The target is MlaA, a putative phospholipid-binding lipoprotein from Burkholderiales: MNASFLSLAIVRKGARIVVGLALPLALAACATGPNADPRDPLEPYNRTVFKFNDAVDRAVLKPVAKGYVNTVPDPVRTSVSNFFGNLSDMWSTVNNLLQLKGQDTVESALRVTTNTVFGFGGLFDVATAMGIPRHKQDFGLTLGRWGVSPGPYFVLPLLGPSTIRDTAALPVDMLGSPIGQINDIPWRNGLTVGRVIDTRATLLPATDLLDQAALDKYLLARDAFLQLRTGGKREENYDNTDYSAEPAAAPAAPQPAQPAGPAQ

The starting binder is a 120-residue nanobody: QVQLQESGGGLVQAGGSLRLSCAASGSTDSILATGWYRQAPGKQRELLASILKSGAIDYADSVKDRFTISRDNAKNTVYLQINSLKPEDTAVYYCNSLSALGEPDFSTYWGQGTQVTVSS

The two are predicted to dock like this:
């Protein structure tokens, strides 16, 4: 008689039911505090990685960036930033084209051409002086234009805040980056380190303000990233942090706009 | 540009309560976080409570049991309910907002402060 086969079928059914119940319960156990946010179902993971990234930043990246600011004159640092900005504008031109943004594509291409030719390879930002606006883009935003929602908030080790969509876009951004096209390993790695240090240095004022304003650094950093990344009004200027090339948390590029508070 | 106006301070007996208000005006859509601070005479300003744009709330350990922060989005006003007041709570209370104005950066804005005095 087929008692052995019936017993096996019952065991397999029981295992499927147990697995089917365990998965929803595990998913329901994500992010459950009084401050739970539907955008951040992976909060326990994200907090752990954020703590690691913050420790690395405090131990290494922030001191190095401060040393850079203190030893390198401001005109030289501005030229370094302009050079990396020109490289970023090359990739932004491609992404503006992929998004079918005709004017933004033309203006981005003009920025690259003008700054490369008349700005000595991008050391001087002549295009901004001529009134050509910057249209910063990456492949994550291109996917967003094509209808892919950002998905859950996701903090990458060393690379900082992201989303599932933007993390999936990272390989394309790395391959599309002009630095990523360099075959000579010492030059590629040297430029990558230089870009990371320059970017962290430009973010020192912004990250200092965030550190002063937060009882919970993680929550404030998350809300700031999500507002800048997905906020409509700032998308033209701060629609993208440079987290695709950076090993640390990457808040928005800074320009201090307001004076200090009344009494410190 | 964000302007903050605190109100609701005053003199109160120990064990009493007050509700402080922080009314925001201007570019209030850009506010990422609103925090309540206090500065007692001769002491450094300390952050007591914060509320984020997302609605997330956090408190300093020293006041967690007695203070409650809340927000009315229709009025663009953040409240701090202060209960079981002690004489050591006597200070000037400040409202602060962290805003994402002036892209690419962040700015902070302070109110003028409101005095809270707790008599024993």
């Amino acid at each position: 008689m087929n008692a052995s086969f019936l017993s096996l079928a019952i065991v397999r059914k029981g295992a499927r039911i147990v697995v089917g119940l365990a998965l929803p319960l595990a998913l329901a156990a994500c992010a459950t505090g009084p401050n739970a946010d539907p955008r951040d179902p992976l909060e326990p993971y994200n907090r752990t990685v954020f703590k690691f990234n913050d420790a690395v930043d405090r131990a290494v990246l922030k001191p190095v960036a401060k040393g850079y600011v203190n030893t390198v004159p401001d005109p030289v640092r501005t030229s370094v930033s302009n050079f990396f900005g020109n490289l970023s504008d090359m990739w932004s031109t491609v992404n503006n084209l992929l998004q079918l943004k005709g004017q933004d594509t033309v203006e981005s291409a003009l920025r690259v051409t003008t700054n490369t030719v008349f700005g000595f390879g991008g050391l001087f930002d002549v295009a901004t002086a001529m009134g050509i606006p910057r249209h910063k883009q990456d492949f994550g935003l291109t996917l967003g234009r094509w209808g892919v929602s950002p998905g859950p908030y996701f903090v990458l080790p060393l690379l900082g805040p992201s989303t599932i969509r933007d993390t999936a876009a990272l390989p394309v951004d790395m391959l599309g980056s002009p630095i990523g096209q360099i075959n000579d390993i010492p030059w590629r790695n040297g430029l990558t380190v230089g870009r990371v240090i320059d970017t962290r240095a430009t973010l020192l004022p912004a990250t200092d303000l965030l550190d002063q304003a937060a009882l919970d650094k993680y929550l404030l950093a998350r809300d700031a990233f999500l507002q800048l990344r997905t906020g409509g009004k700032r998308e033209e200027n701060y629609d993208n942090t440079d987290y695709s090339a950076e090993p640390a948390a990457a808040p928005a590029a800074p320009q201090p706009a307001q004076p200090a508070g009344p009494a410190q | 540009q964000v302007q903050l106006q605190e109100s609701g301070g005053g003199l109160v007996q120990a064990g009493g309560s007050l509700r402080l208000s922080c009314a925001a005006s201007g570019s209030t859509d850009s506010i990422l976080a609103t925090g309540w601070y206090r500065q007692a005479p001769g002491k450094q300003r300390e952050l007591l409570a914060s509320i984020l744009k997302s609605g997330a709330i956090d408190y300093a350990d020293s006041v967690k049991d007695r203070f409650t922060i809340s927000r009315d989005n229709a009025k663009n006003t953040v409240y701090l309910q202060i209960n079981s007041l002690k004489p050591e709570d006597t200070a000037v209370y400040y409202c602060n907002s962290l805003s994402a104005l002036g892209e690419p950066d962040f700015s902070t804005y302070w109110g003028q402060g409101t005095q809270v005095t707790v008599s024993s």

The site is a helical patch of the target, rich in leucine and alanine from Ala206 to Leu228, with polar Asp223 and Gln227 among them. The nanobody also reaches the target's Asn35 loop and C-terminal tail. Numbering runs sequentially along each chain, with no antibody scheme. Mutations are always in the nanobody, and apart from Asn35, the target residues named here are all numbered above 120. Every structure and every verdict on binding is computed, not measured.

The first round tries Asp105→Glu in CDR3. The aspartate lies against Pro254, Gln255 and Pro256 in the target's tail and makes backbone hydrogen bonds there. Predicted binding is unchanged, and the starting design stays. The pose shifts and the glutamate finds no steady partner, so those tail contacts seem dispensable.

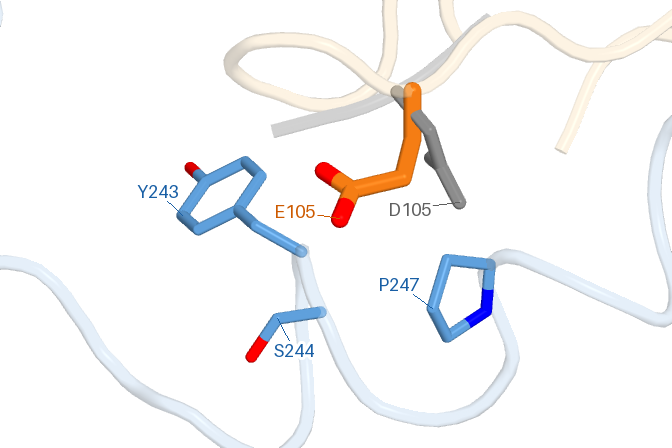
Asp105→Glu near the target's Tyr243, Ser244 and Pro247, with the old binder laid onto the new pose, the old side chain gray, the new one orange and target residues blue. In every panel, a dashed line is a polar contact in that particular model; the text counts only contacts that most of the models share.

Next is Ile57→Arg in CDR2, where the isoleucine's backbone hydrogen-bonds to the target's Asn35. The mutation is predicted to be tolerated, but is not kept. The backbone bond survives, as it needs no particular side chain. Arginine also reaches the target's Tyr243, to no apparent benefit.

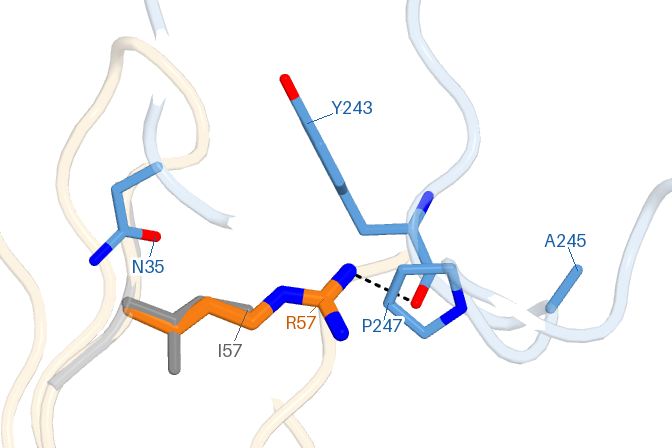
Ile57→Arg with the target's Asn35 and Tyr243, the old binder laid onto the new pose.

Glu103→Asp/Pro104→Gly/Asp105→Glu/Ser107→Asp rewrites much of CDR3. Pro104 rests on the target's Tyr238 and Pro254, Asp105 holds the tail, and the other two make only glancing contacts. Predicted binding stays level, so nothing is carried forward. Positions 103 to 105 lose all steady contact and Asp107 merely brushes Leu209, suggesting that this stretch contributes little here.

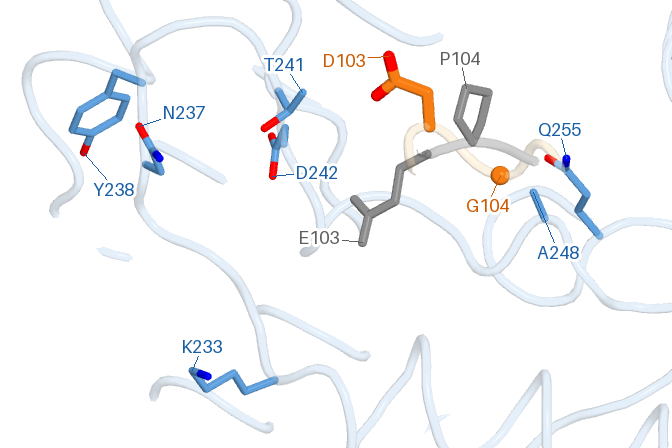
Glu103→Asp and Pro104→Gly near the target's Asn237, Tyr238 and Gln255.

Leu32→Ile/Phe106→Tyr changes two residues facing the helices. Leu32, in CDR1, touches the target's Ala224 and Gln227, while Phe106 sits against Ala206, Leu210, Ala224 and Leu228. The pair comes out even in the prediction and is set aside. Isoleucine adds Leu220, and tyrosine keeps all the ring's partners except Leu228. Similar size and shape probably preserve the hydrophobic fit.

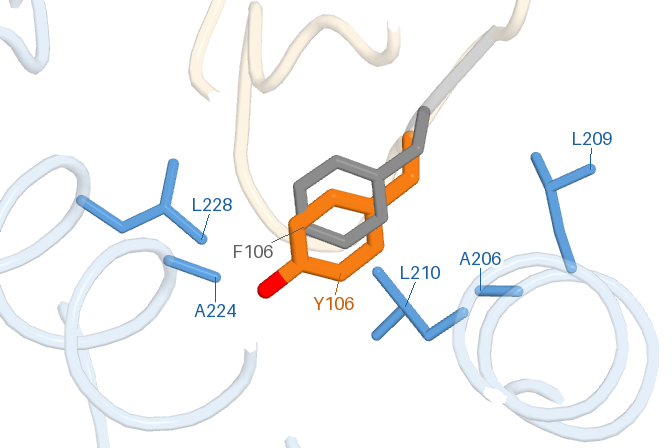
Phe106→Tyr among the target's Ala206, Leu210, Ala224 and Leu228.

The next round is Leu32→Ile/Leu52→Val/Glu103→Trp/Tyr109→Ser. Leu32 meets Ala224 and Gln227, Leu52 covers the target's Leu219 and Leu220, Glu103 skims Asn237 and Tyr238, and Tyr109 has no steady partner. Predicted binding is reduced, and the set is dropped. Tryptophan gains packing against Leu228 and Tyr238, but the shorter Val52 trades Leu219 for Asp223. That lost hydrophobic contact is a plausible cost, though no single mutation can be blamed.

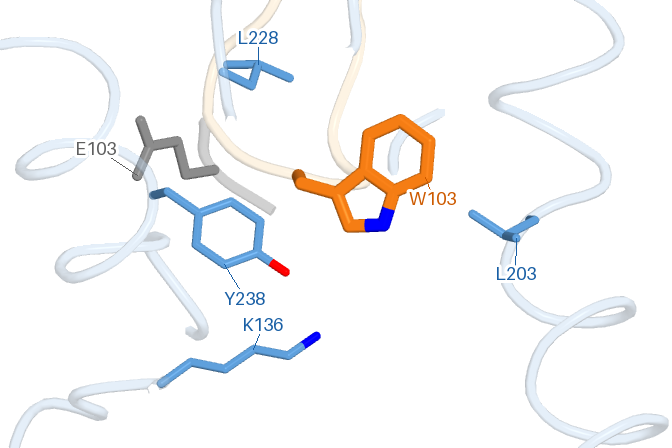
Glu103→Trp with the target's Leu228 and Tyr238, the old binder laid onto the new pose.

Leu32→Tyr/Ala56→Ser/Gly102→Trp/Phe106→Trp alters both helix-facing residues again, along with Ala56, which touches the target's Asn35, and Gly102, which has no steady contact. The variant is expected to be a far weaker binder and is discarded. Tyr32 and Ser56 keep the old partners and Trp102 reaches Leu228, but Trp106 holds only Ala224. The added bulk may keep the loop from settling against the helices.

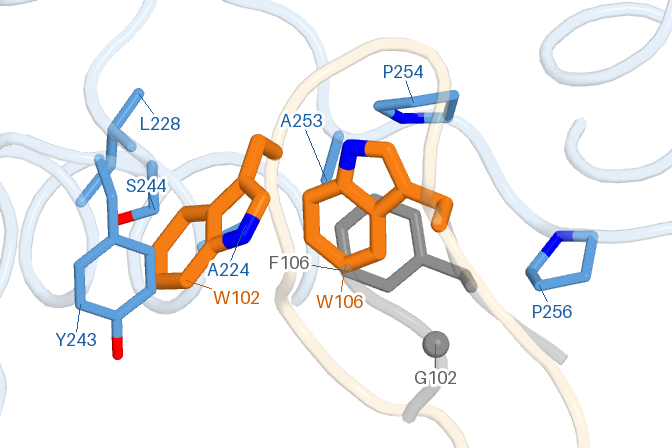
Phe106→Trp and Gly102→Trp near the target's Ala224 and Leu228.

Ile57→Tyr/Glu103→Gly/Phe106→Ala/Ser107→Val involves the backbone link to the target's Asn35, the ring against the helices, and two lightly engaged CDR3 residues. It comes out behind in the prediction and is also dropped. The Asn35 bond persists, but Ala106 only grazes Ala206 and Leu209. Losing the ring's broad nonpolar surface is the likeliest cause among these changes.

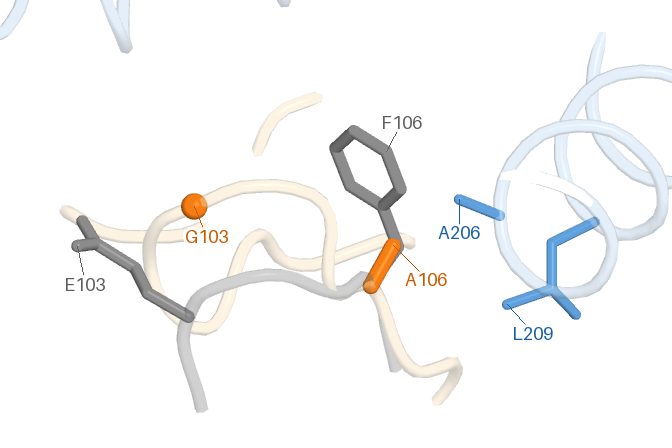
Phe106→Ala and Glu103→Gly near the target's Ala206 and Leu209, the old binder laid onto the new pose.

Pro104→Gly, now alone, removes the proline that rests on Tyr238 and Pro254. Predicted binding is unchanged, leaving the start as the best design so far. Glycine scarcely meets Ala206 and Leu228, and the binder's Lys53 loses its hydrogen bond to Gln227. Neither that bond nor the proline appears essential.

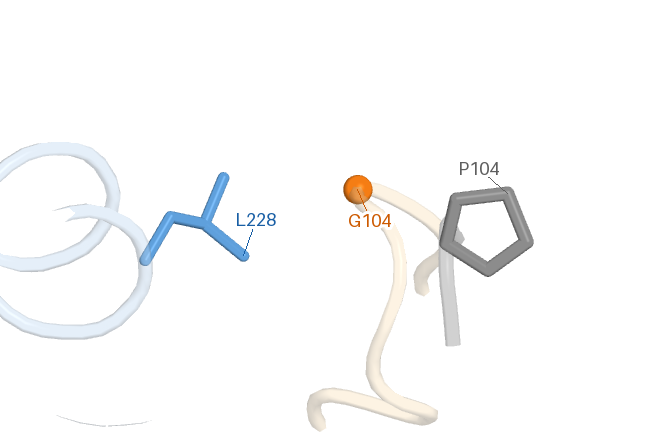
Pro104→Gly near the target's Leu228, the old binder laid onto the new pose.

Ser30→Asn/Ile57→Arg/Asp105→Glu/Phe106→Tyr combines a change at Ser30, which brushes Gln227, with earlier mutations at the Asn35 link, the tail contact and the helix-facing ring. Predicted binding is improved, and this becomes the best design so far. Asn30 still only brushes Gln227, Arg57 keeps the backbone bond, Glu105 lets go of the tail, and Tyr106 retains Ala206, Leu210 and Ala224. The binder's Pro104 gains Leu203 as the pose shifts. These contacts do not clearly explain the gain, so the credit stays with the group.

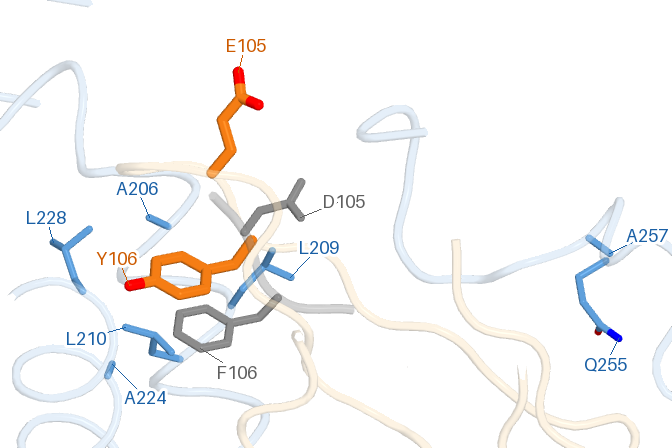
Phe106→Tyr and Asp105→Glu with the target's Ala206, Leu210, Ala224 and Gln255.

On this new base comes Leu32→Tyr/Asp58→Phe. Leu32 touches Ala224 and Gln227, while Asp58 lies against the target's Leu215, close to the like-charged Asp216. The pair is predicted to be severely damaging and is not kept. No reliable pose emerges, so there are no contacts to read. Both variants with Tyr32 fall far behind, hinting at too little room for a ring, but Phe58 could also be responsible.

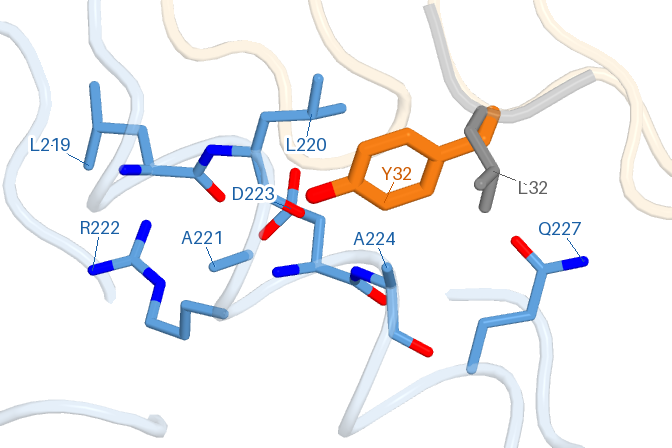
Leu32→Tyr near the target's Leu220, Ala224 and Gln227, the variant laid onto the earlier design's pose.

Asp58→Val/Ala100→Leu replaces that same aspartate beside Leu215 and Asp216, plus an alanine just within reach of Gln227. This is expected to enhance affinity, and both mutations are carried forward. The nanobody adopts a different pose, with Val58 against Leu215 and Asp216, and Leu100 against Gln227 and Leu228. Relief of charge repulsion and extra hydrophobic packing could each contribute.

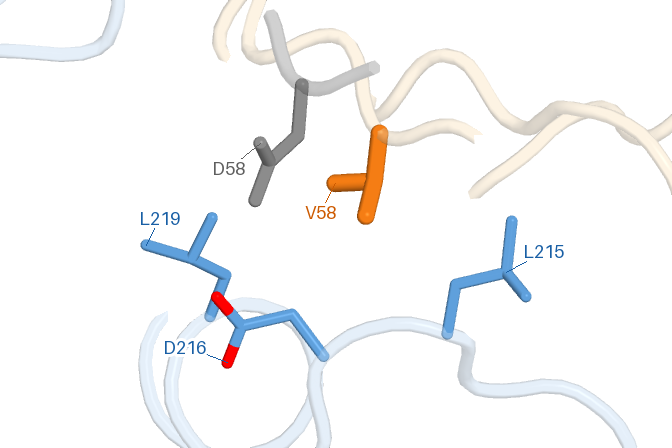
Asp58→Val with the target's Leu215, Asp216 and Leu219.

Leu32→Glu/Ser50→Ala follows. Leu32 now nestles against Leu220, Asp223 and Ala224, while Ser50 grazes Leu215. The variant comes out far behind in the prediction and is discarded. It yields no trustworthy pose. A carboxylate pressed between nonpolar residues and the target's Asp223 is the natural suspect, although the alanine is not tested separately.

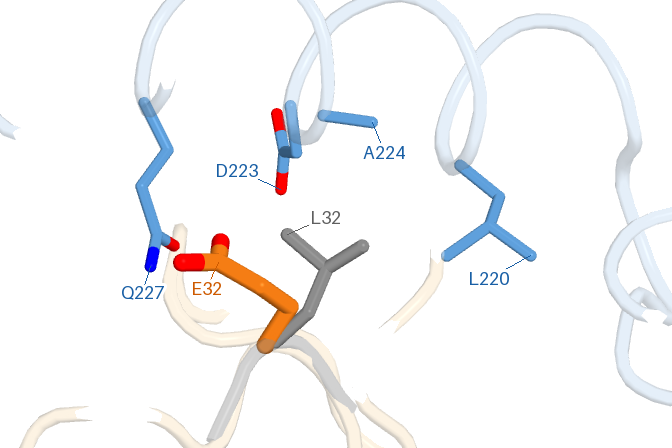
Leu32→Glu near the target's Leu220, Asp223 and Ala224, the variant laid onto the earlier design's pose.

Tyr106→Phe removes the hydroxyl from the ring that contacts Ala206, Leu210 and Ala224. The reversal is predicted to be tolerated, with no gain, so tyrosine stays. Phenylalanine keeps those partners and adds Leu209, suggesting that the ring matters more than the hydroxyl in this setting.

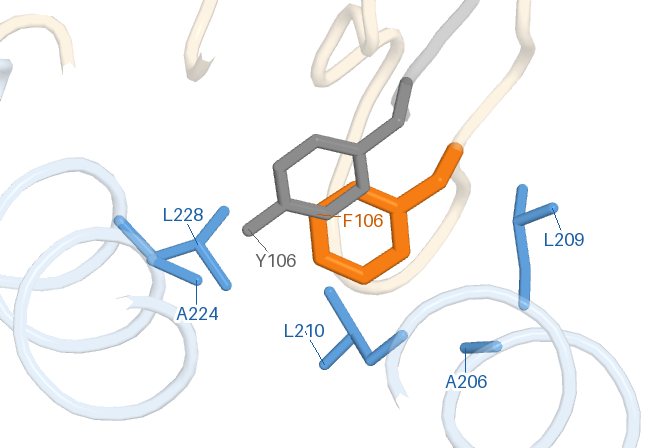
Tyr106→Phe among the target's Ala206, Leu209, Leu210 and Ala224.

Lys53→Arg changes a CDR2 residue that at this point only skims Asp223 and Gln227. It is predicted to be advantageous and is kept. Arginine lies against Gln227, and the pose shifts. The binder's Asn30 backbone and Tyr106 gain hydrogen bonds to Gln227, and its Ser54 backbone gains one to Asp223, while Tyr106 gives up Ala206 and Ala224. The broad, flat guanidinium group may help seat the loops around these polar residues.

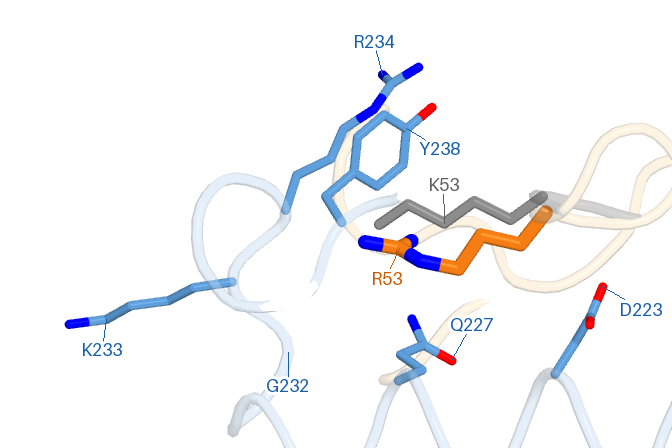
Lys53→Arg with the target's Asp223, Gln227 and Arg234, the old binder laid onto the new pose.

The best design overall carries Ser30→Asn/Lys53→Arg/Ile57→Arg/Asp58→Val/Ala100→Leu/Asp105→Glu/Phe106→Tyr. It has a confidently modelled interface and is expected to be a much stronger binder than the start: QVQLQESGGGLVQAGGSLRLSCAASGSTDNILATGWYRQAPGKQRELLASILRSGARVYADSVKDRFTISRDNAKNTVYLQINSLKPEDTAVYYCNSLSLLGEPEYSTYWGQGTQVTVSS

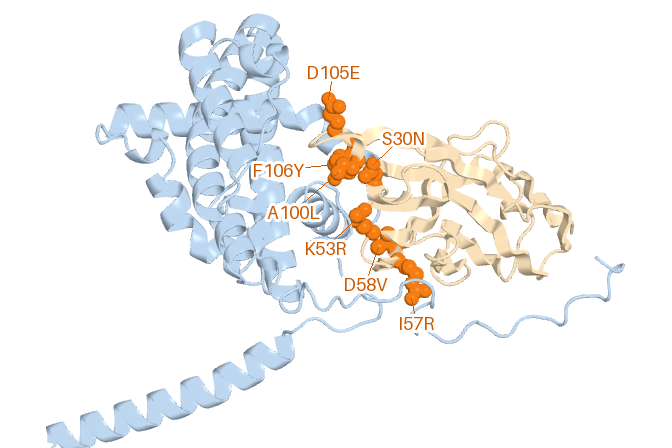
The final complex, with the target pale blue, the binder pale orange and the side chains that differ from the start as orange spheres.

The predictions favor a binder that covers this target's exposed leucines with moderately sized hydrophobic side chains. The nanobody's Leu32, Leu52 and Leu98 gather on Leu220, its Leu47 and Val58 cover Leu215, and its Leu100 reaches Leu228. Position 106 suits phenylalanine or tyrosine against Leu210. Polar contacts center on the target's Asp223 and Gln227, served by the binder's Ser54, Asn30, Arg53 and Tyr106, with Arg53 the only mutation that improves predicted binding in isolation. Position 57 holds the target's Asn35 through its backbone and appears flexible about side chain.

The predictions disfavor variants with tyrosine or glutamate at 32, tryptophan or alanine at 106, or valine at 52, though each appears only alongside other mutations. A small nonpolar residue at 58 looks preferable to an acid beside the target's Asp216, and contacts with the target's tail seem to offer little.